Client: A phenylalanine sits on a helix just past a serine-alanine-glycine loop in my target, a Bacteroidales protein-glutamate methylesterase. What suits that site?

The target sequence is: MKHEALVIGGSAGSFRVIANLLEVLSGYLSIPVFLCLHRLKQVRKGFEETLANISSLTLTEPFDKEKIKAGRIYLAPANYHMLIENKKMIALSIDDPIQYSRPSIDICFASAAEVYKQGSLAILLSGGNQDGTEGIAAVKRLGGYTIVQDPADCEISTMCESAINLTIPDQILTIREIIEFVSLL

My starting minibinder is: DRKDLFKKLEEEFEKFEKLFEELEKEFKVDDEEARELIFEAFILLEEIWIFFEGGKRGRVDTEEIKEFIDIVEFMIELLEELLEELRQ

Predicted structure:
Amino acid sequence: MKHEALVIGGSAGSFRVIANLLEVLSGYLSIPVFLCLHRLKQVRKGFEETLANISSLTLTEPFDKEKIKAGRIYLAPANYHMLIENKKMIALSIDDPIQYSRPSIDICFASAAEVYKQGSLAILLSGGNQDGTEGIAAVKRLGGYTIVQDPADCEISTMCESAINLTIPDQILTIREIIEFVSLL
Amino acid sequence: DRKDLFKKLEEEFEKFEKLFEELEKEFKVDDEEARELIFEAFILLEEIWIFFEGGKRGRVDTEEIKEFIDIVEFMIELLEELLEELRQ
């Protein structure tokens, strides 16, 4: 079964893992990647550029209504929810924060699951709140493939524990196993 | 030098993370204002770490590293103060 889209979500304790994932993603990857990290309300100049320089693929924060291109990483911008509207288009929303955050991992994951269904591949990493729990559940329910970082391996386990308590993911993997999984895509 | 500054920054990150874990384990913070402060502090440190990673690749100069250290130390002081207040 070929994946059609990769969604990655993380918060507290995930950024080092994200940097490693960005380095190992193949430059020949043929699917879009949606990256949803909890962000500060006050945007620091250079954050997008720093992640882009780490990444093997083109990484940008999308504009509202931006077209989705294969082999590109879309970083959810601070202060907006990033939604996958359809297989061709991203939407940005200023709806209220979820668990103190815009972007919300739940919104990103659920919208991707509605669009890509069985073609969704979701990875949830370390975090300090429950955002992502409903998103993993949605991906699984709609036939997508779900990976959650092993809580024993998380720097901050709250997010992954919450997700696993609601939904049995397809795999529970350590950081090393997730990096290896992603390197083979 | 840069290596000493990087080591100092890593030590401050570890200290902050331990304080955050202590706060989370010992207290059920019901105050919305306190919860938002704690959340923002942690995300700030995560974002600083990304810039720190860029520094290992030569993108962050020594003045920026010193600024990051000052920010992390300030956040540590805030968390220590909050923890002290909650223990009263």

Consultant: Every structure and outcome here is computed, so each verdict rests on a prediction rather than an assay. The binder starts with its second helix lying across that phenylalanine, target Phe15, and the nearby loops.

Client: Binder Phe39, in helix 2, rests against target His38 and Tyr100. Is F39H a better binder, worse, or equivalent?

Consultant: A far better binder, as predicted, and it becomes the current lead. His39 keeps both contacts and adds a hydrogen bond to target Ser101. A ring with polar atoms probably suits this spot because it can both pack and bond.

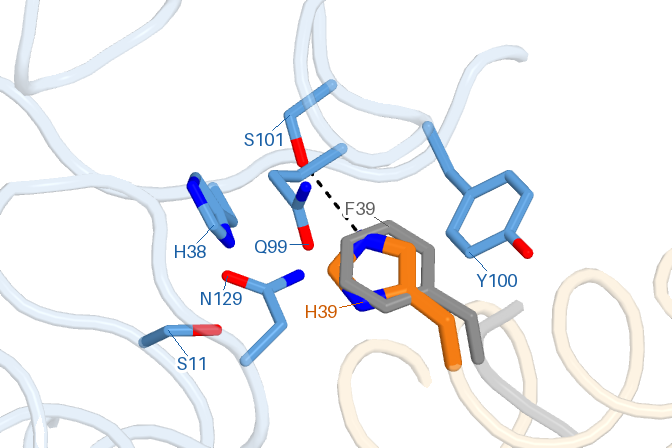
F39H, with the old side chain gray, the new one orange, and target residues including His38, Tyr100 and Ser101 blue. Dashes in these pictures mark polar contacts in a single prediction; the discussion ignores those that don't recur across predictions.

Client: Binder Ile50 touches target Phe15, Phe47, Thr50 and Leu51, while Ile71 in helix 3 meets target Gln42. How does I50L/I71A rank against the current lead?

Consultant: The variant is predicted stronger and takes over. Leu50 keeps the same partners, while Ala71 has no lasting contact. Leucine may fit this largely hydrophobic patch better, but neither edit can take sole credit.

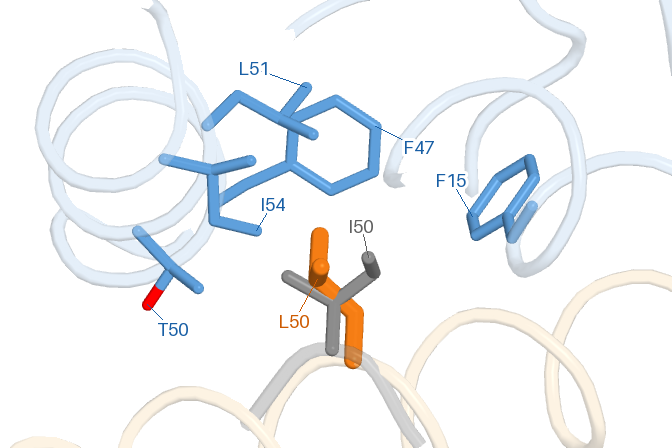
I50L beside target Phe15, Phe47, Thr50, Leu51 and Ile54.

Client: Binder Leu44, in helix 2, leans on target Leu40. Is L44I beneficial, detrimental, or neutral?

Consultant: Strongly detrimental in the prediction. Ile44 still reaches target Leu40, but binder Glu46 loses a hydrogen bond to the target's Ser14 backbone. Branching nearer the backbone may disturb how the helix sits.

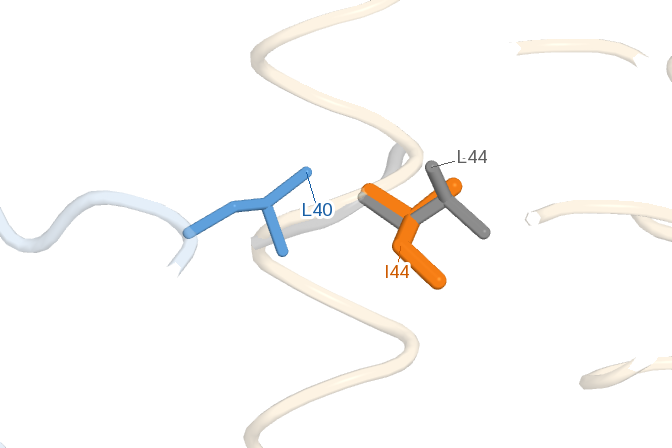
L44I beside target Leu40.

Client: Binder Glu47, mid-helix, hydrogen-bonds to the target's Leu40 backbone, touches its Leu40 and Phe47, and pairs with its Arg44. Would E47P mature affinity?

Consultant: No, predicted affinity erodes sharply. The variant cannot be placed reliably on the target. Proline lacks the backbone hydrogen that a helix needs, so it probably distorts helix 2.

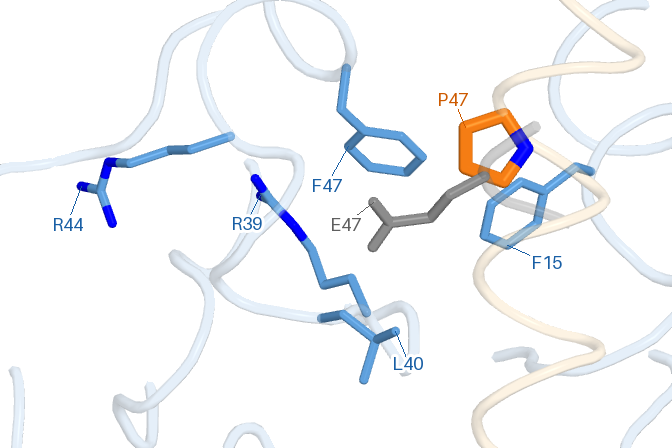
E47P with target Arg39, Leu40, Arg44 and Phe47.

Client: Is E47I/E64L worth pursuing? It replaces that same glutamate and helix 3's Glu64, which touches target Arg44 and bonds to the backbone of target Gly46.

Consultant: Yes, it is expected to bind better and becomes the current lead. The binder shifts, setting Ile47 against target Phe47, Thr50 and Leu51, and Leu64 against target Gly46 and Glu49. Trading charges for hydrophobic packing plausibly helps, though the edits' shares are unknown.

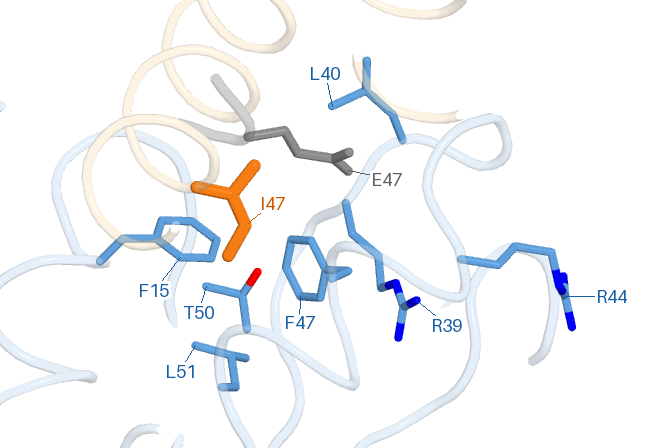
E47I among target Leu40, Phe47, Thr50 and Leu51.

Client: Binder Arg35 in helix 2 and Asp70 in helix 3 now have no stable target contact. How would you evaluate R35M/D70E?

Consultant: Equivalent in predicted binding, so the current lead stays. Neither replacement engages the target, which likely explains it.

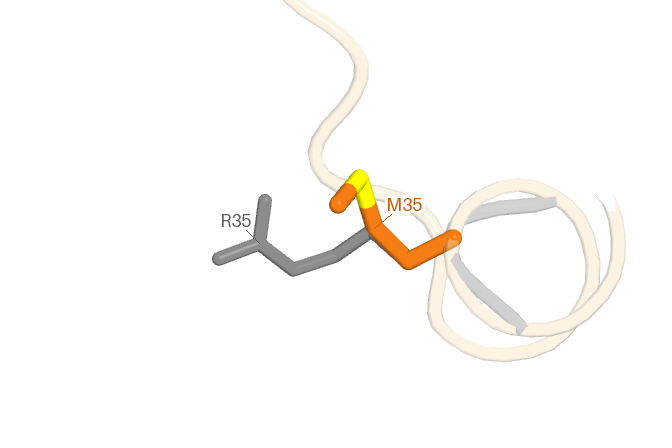
R35M, with no target residue near enough to draw.

Client: In helix 3, binder Phe68 lies against target Val43 and Gly46, while binder Leu78 has no regular target partner. Which binds more strongly, F68A/L78E or the current lead?

Consultant: The current lead, by a wide computed margin. Neither new residue holds a contact. Losing the ring may uncover the target surface, though glutamate at 78 could also unsettle the binder's fold.

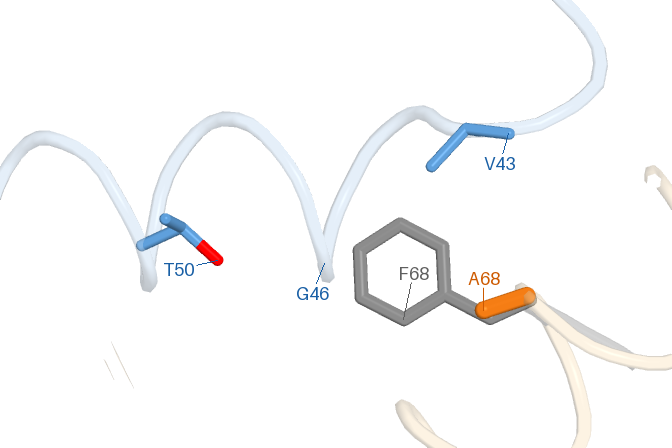
F68A beside target Val43, Gly46 and Thr50.

Client: In helix 2, binder Glu46 nestles against target Gly13 and Phe15, hydrogen-bonding to both backbones, and binder Phe51 grazes target Thr50. Which label fits E46A/F51H?

Consultant: Severely detrimental by prediction, with no dependable bound arrangement. A carboxylate suits the exposed backbone amides where a target helix begins, so its loss is my suspect, but F51H could contribute.

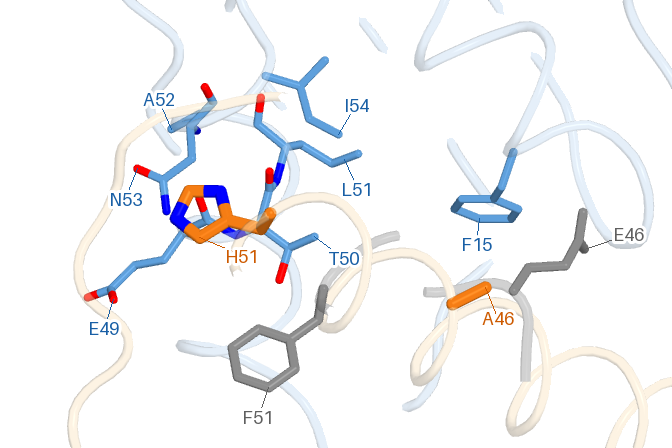
E46A/F51H laid onto the earlier design's pose, near target Phe15, Thr50, Leu51 and Ile54.

Client: Binder Lys7, in helix 1, makes no lasting target contact. Is K7E affinity-maturing?

Consultant: No, modelled affinity stays flat. Glu7 also finds no partner, so the reversed charge probably goes unfelt.

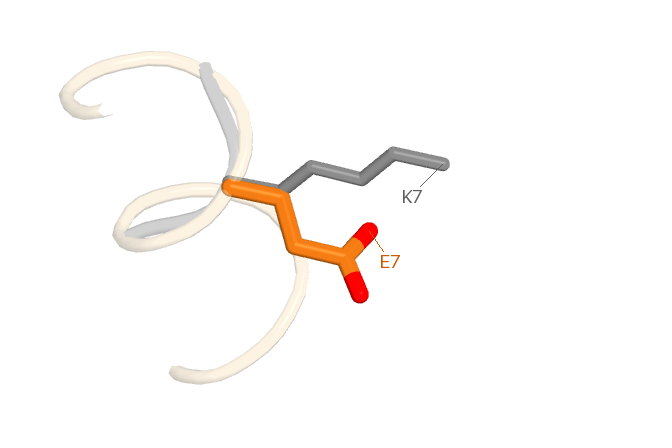
K7E, with no target residue within drawing range.

Client: Binder Val29 sits in a loop with no firm hold on the target. Is V29K worth pursuing?

Consultant: Not for binding, which is predicted unchanged. Lys29 seems just as uninvolved in the interface.

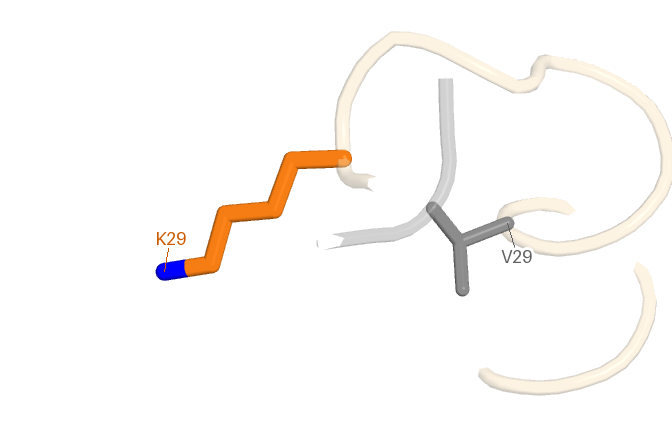
V29K, with no target residue close enough to show.

Client: Binder Glu21 in helix 1 lacks a target partner, while Ile43 in helix 2 touches target Ser11, Ala12, Phe15, His38 and Leu40. Is E21K/I43V better, worse, or equivalent?

Consultant: Computationally equivalent, so it isn't kept. Lys21 stays unengaged, and Val43 retains target Ala12, Phe15 and Leu40, perhaps the contacts that matter most.

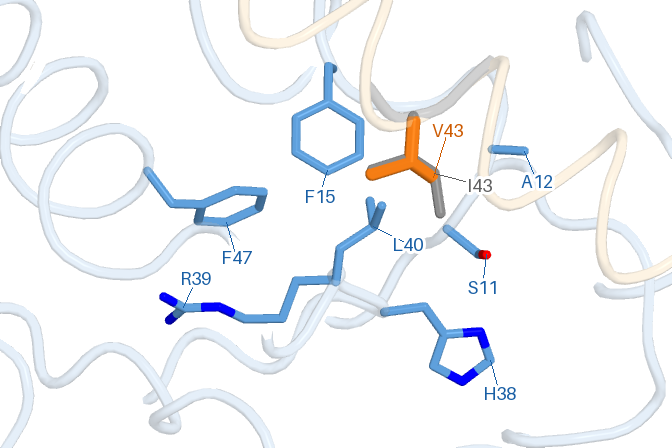
I43V among target Ser11, Ala12, Phe15, His38 and Leu40.

Client: In helix 2, binder Glu36 has no stable contact, and binder Glu53 forms a salt bridge with target Arg16. Rank E36R/E53Y against the current lead.

Consultant: The current lead is predicted to bind more strongly. Neither replacement settles against the target. Tyrosine cannot supply the negative charge, so the lost bridge is a plausible cause.

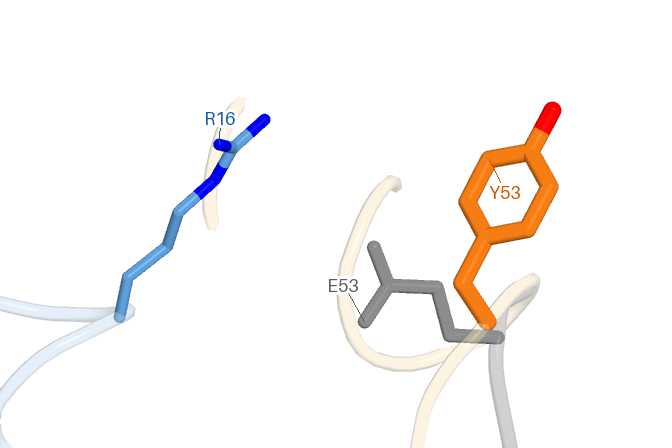
E53Y beside target Arg16.

Client: E36R/E40N repeats one of those edits and changes binder Glu40, which brushes target Leu40. Beneficial, detrimental, or neutral?

Consultant: Neutral in the prediction. Arg36 stays free, and Asn40 meets target Leu40 as binder Ile43 lets go of it, perhaps an even trade. This points toward E53Y for the previous loss, without isolating it.

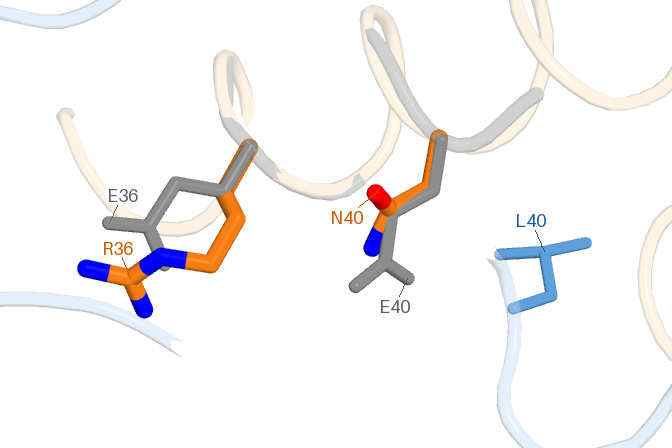
E36R/E40N with target Leu40.

Client: Binder Leu44 contacts target Leu40, and binder Leu50 now contacts target Phe15, Ala19 and Ile54. Would L44A/L50Y mature affinity?

Consultant: No, computed affinity falls steeply. Ala44 only skims target Val43 and Phe47, while Tyr50 keeps target Phe15 and Ile54 but loses Ala19. Alanine may be too small, tyrosine too bulky, or both.

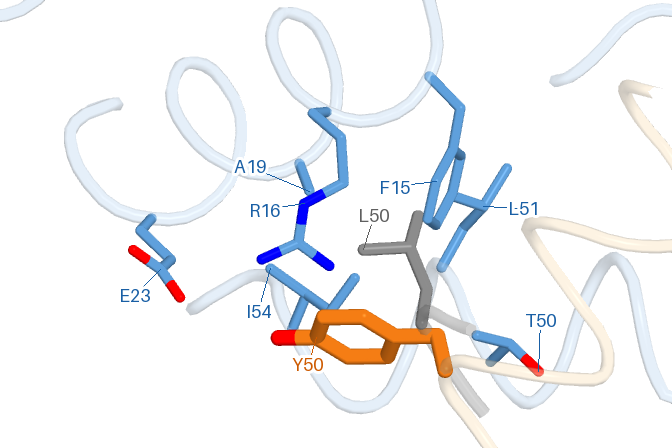
L50Y near target Phe15, Arg16, Ala19 and Ile54.

Client: Binder Asp61, in a loop, bridges to target Lys45 but sits near the like charge of target Glu49. Is D61N worth pursuing?

Consultant: Not for binding, where no change is expected. Asn61 gives up both the attraction and the repulsion, which may cancel.

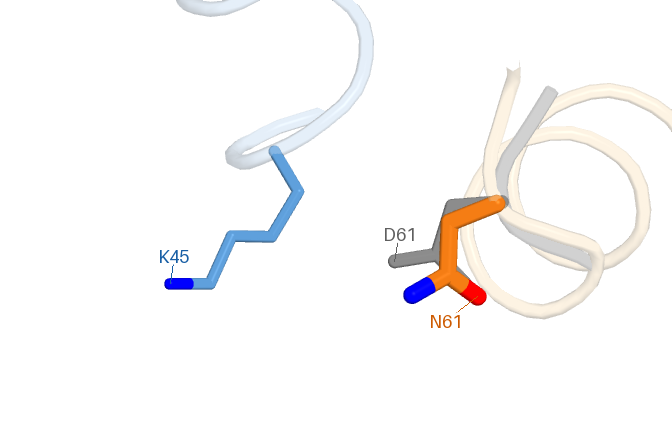
D61N beside target Lys45.

Client: Evaluate L50F/E67H. Binder Leu50 has the partners just named, and helix 3's Glu67 lies along target Val43, Arg44 and Lys45, bonding to the target backbone from Arg44 to Gly46.

Consultant: A far worse binder by prediction. Phe50 keeps leucine's partners and adds target Thr50, but His67 touches only target Lys45, with no backbone bonds. Those lost bonds are a likely cause, although the larger ring at 50 may also crowd the interface.

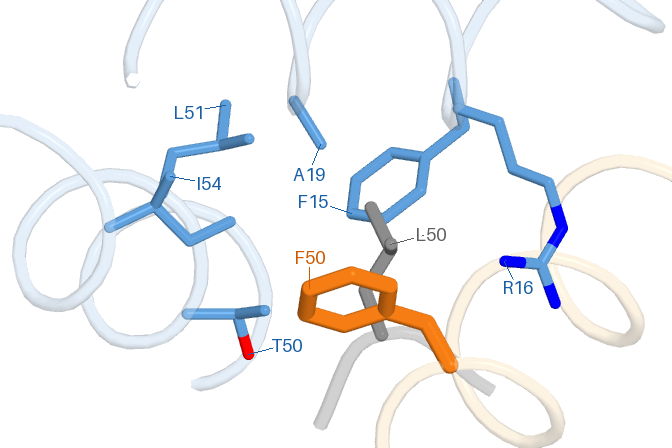
L50F among target Phe15, Ala19, Thr50 and Ile54.

Client: Binder Asp70 still has no regular target partner. Which is stronger, D70E alone or the current lead?

Consultant: Neither, as their predicted binding looks equivalent. The longer side chain apparently still finds nothing to hold.

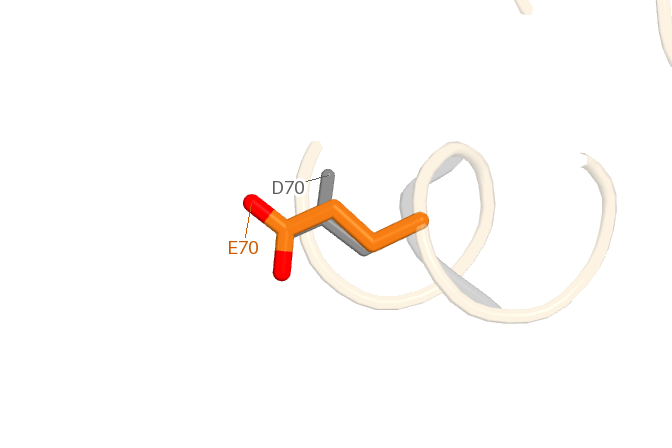
D70E, with no target residue near enough to appear.

Client: Binder Glu63, in helix 3, only just reaches target Lys45. What label does E63R get?

Consultant: Neutral, as modelled. Arg63 has no lasting contact, and binder Asp61 loses both its charge interactions, again suggesting that this edge is tolerant.

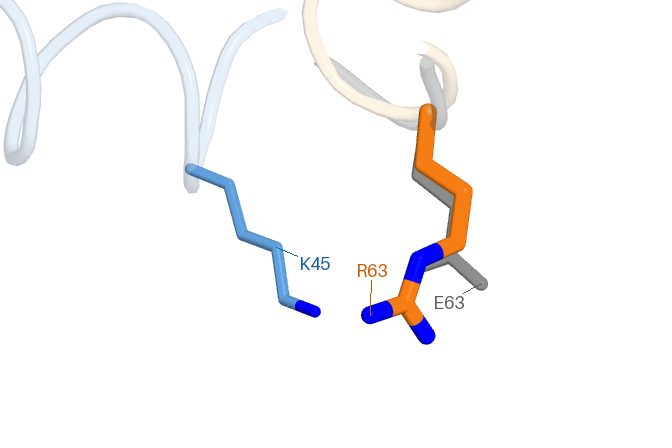
E63R beside target Lys45.

Client: Which design comes out best overall?

Consultant: The one carrying F39H/E47I/I50L/E64L/I71A. It is predicted to bind far better than the start, with a confidently modelled interface.

Its sequence is: DRKDLFKKLEEEFEKFEKLFEELEKEFKVDDEEARELIHEAFILLEIIWLFFEGGKRGRVDTELIKEFIDAVEFMIELLEELLEELRQ

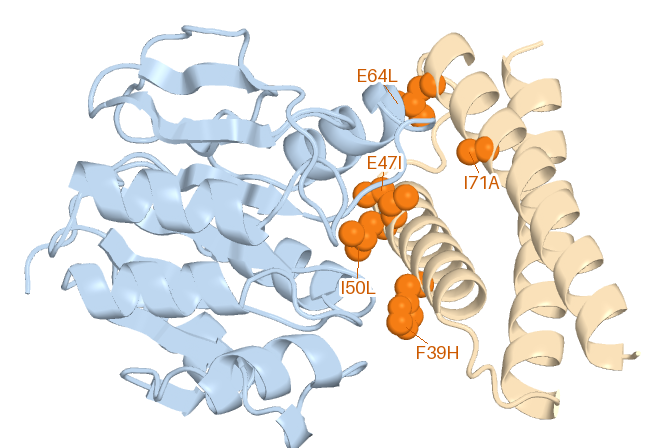
The final complex, with the target pale blue, the binder pale orange, and side chains that differ from the start as orange spheres.

Client: So what does this target want from a binder?

Consultant: The predictions favor medium-sized aliphatic side chains along helix 2: Ile47 and Leu50 on the patch around target Phe15 and Phe47, Leu44 on target Leu40, and isoleucine or valine at 43. They prefer histidine to phenylalanine at binder position 39, where it finally rests on target Ala12 and Gly128. Binder Phe42 covers target Ala12 and Ile156, while binder Leu64 and Phe68 cover target Gly46.

Around that packing, they favor glutamates at binder positions 46 and 67 to bond with the target backbone, and at 53 to pair with target Arg16, though each was changed only alongside another edit. They argue against proline at 47, isoleucine at 44 and, less certainly, aromatic rings at 50 or alanine at 44 or 68. Charge edits at peripheral binder positions such as 7, 29, 61 and 63 make little predicted difference.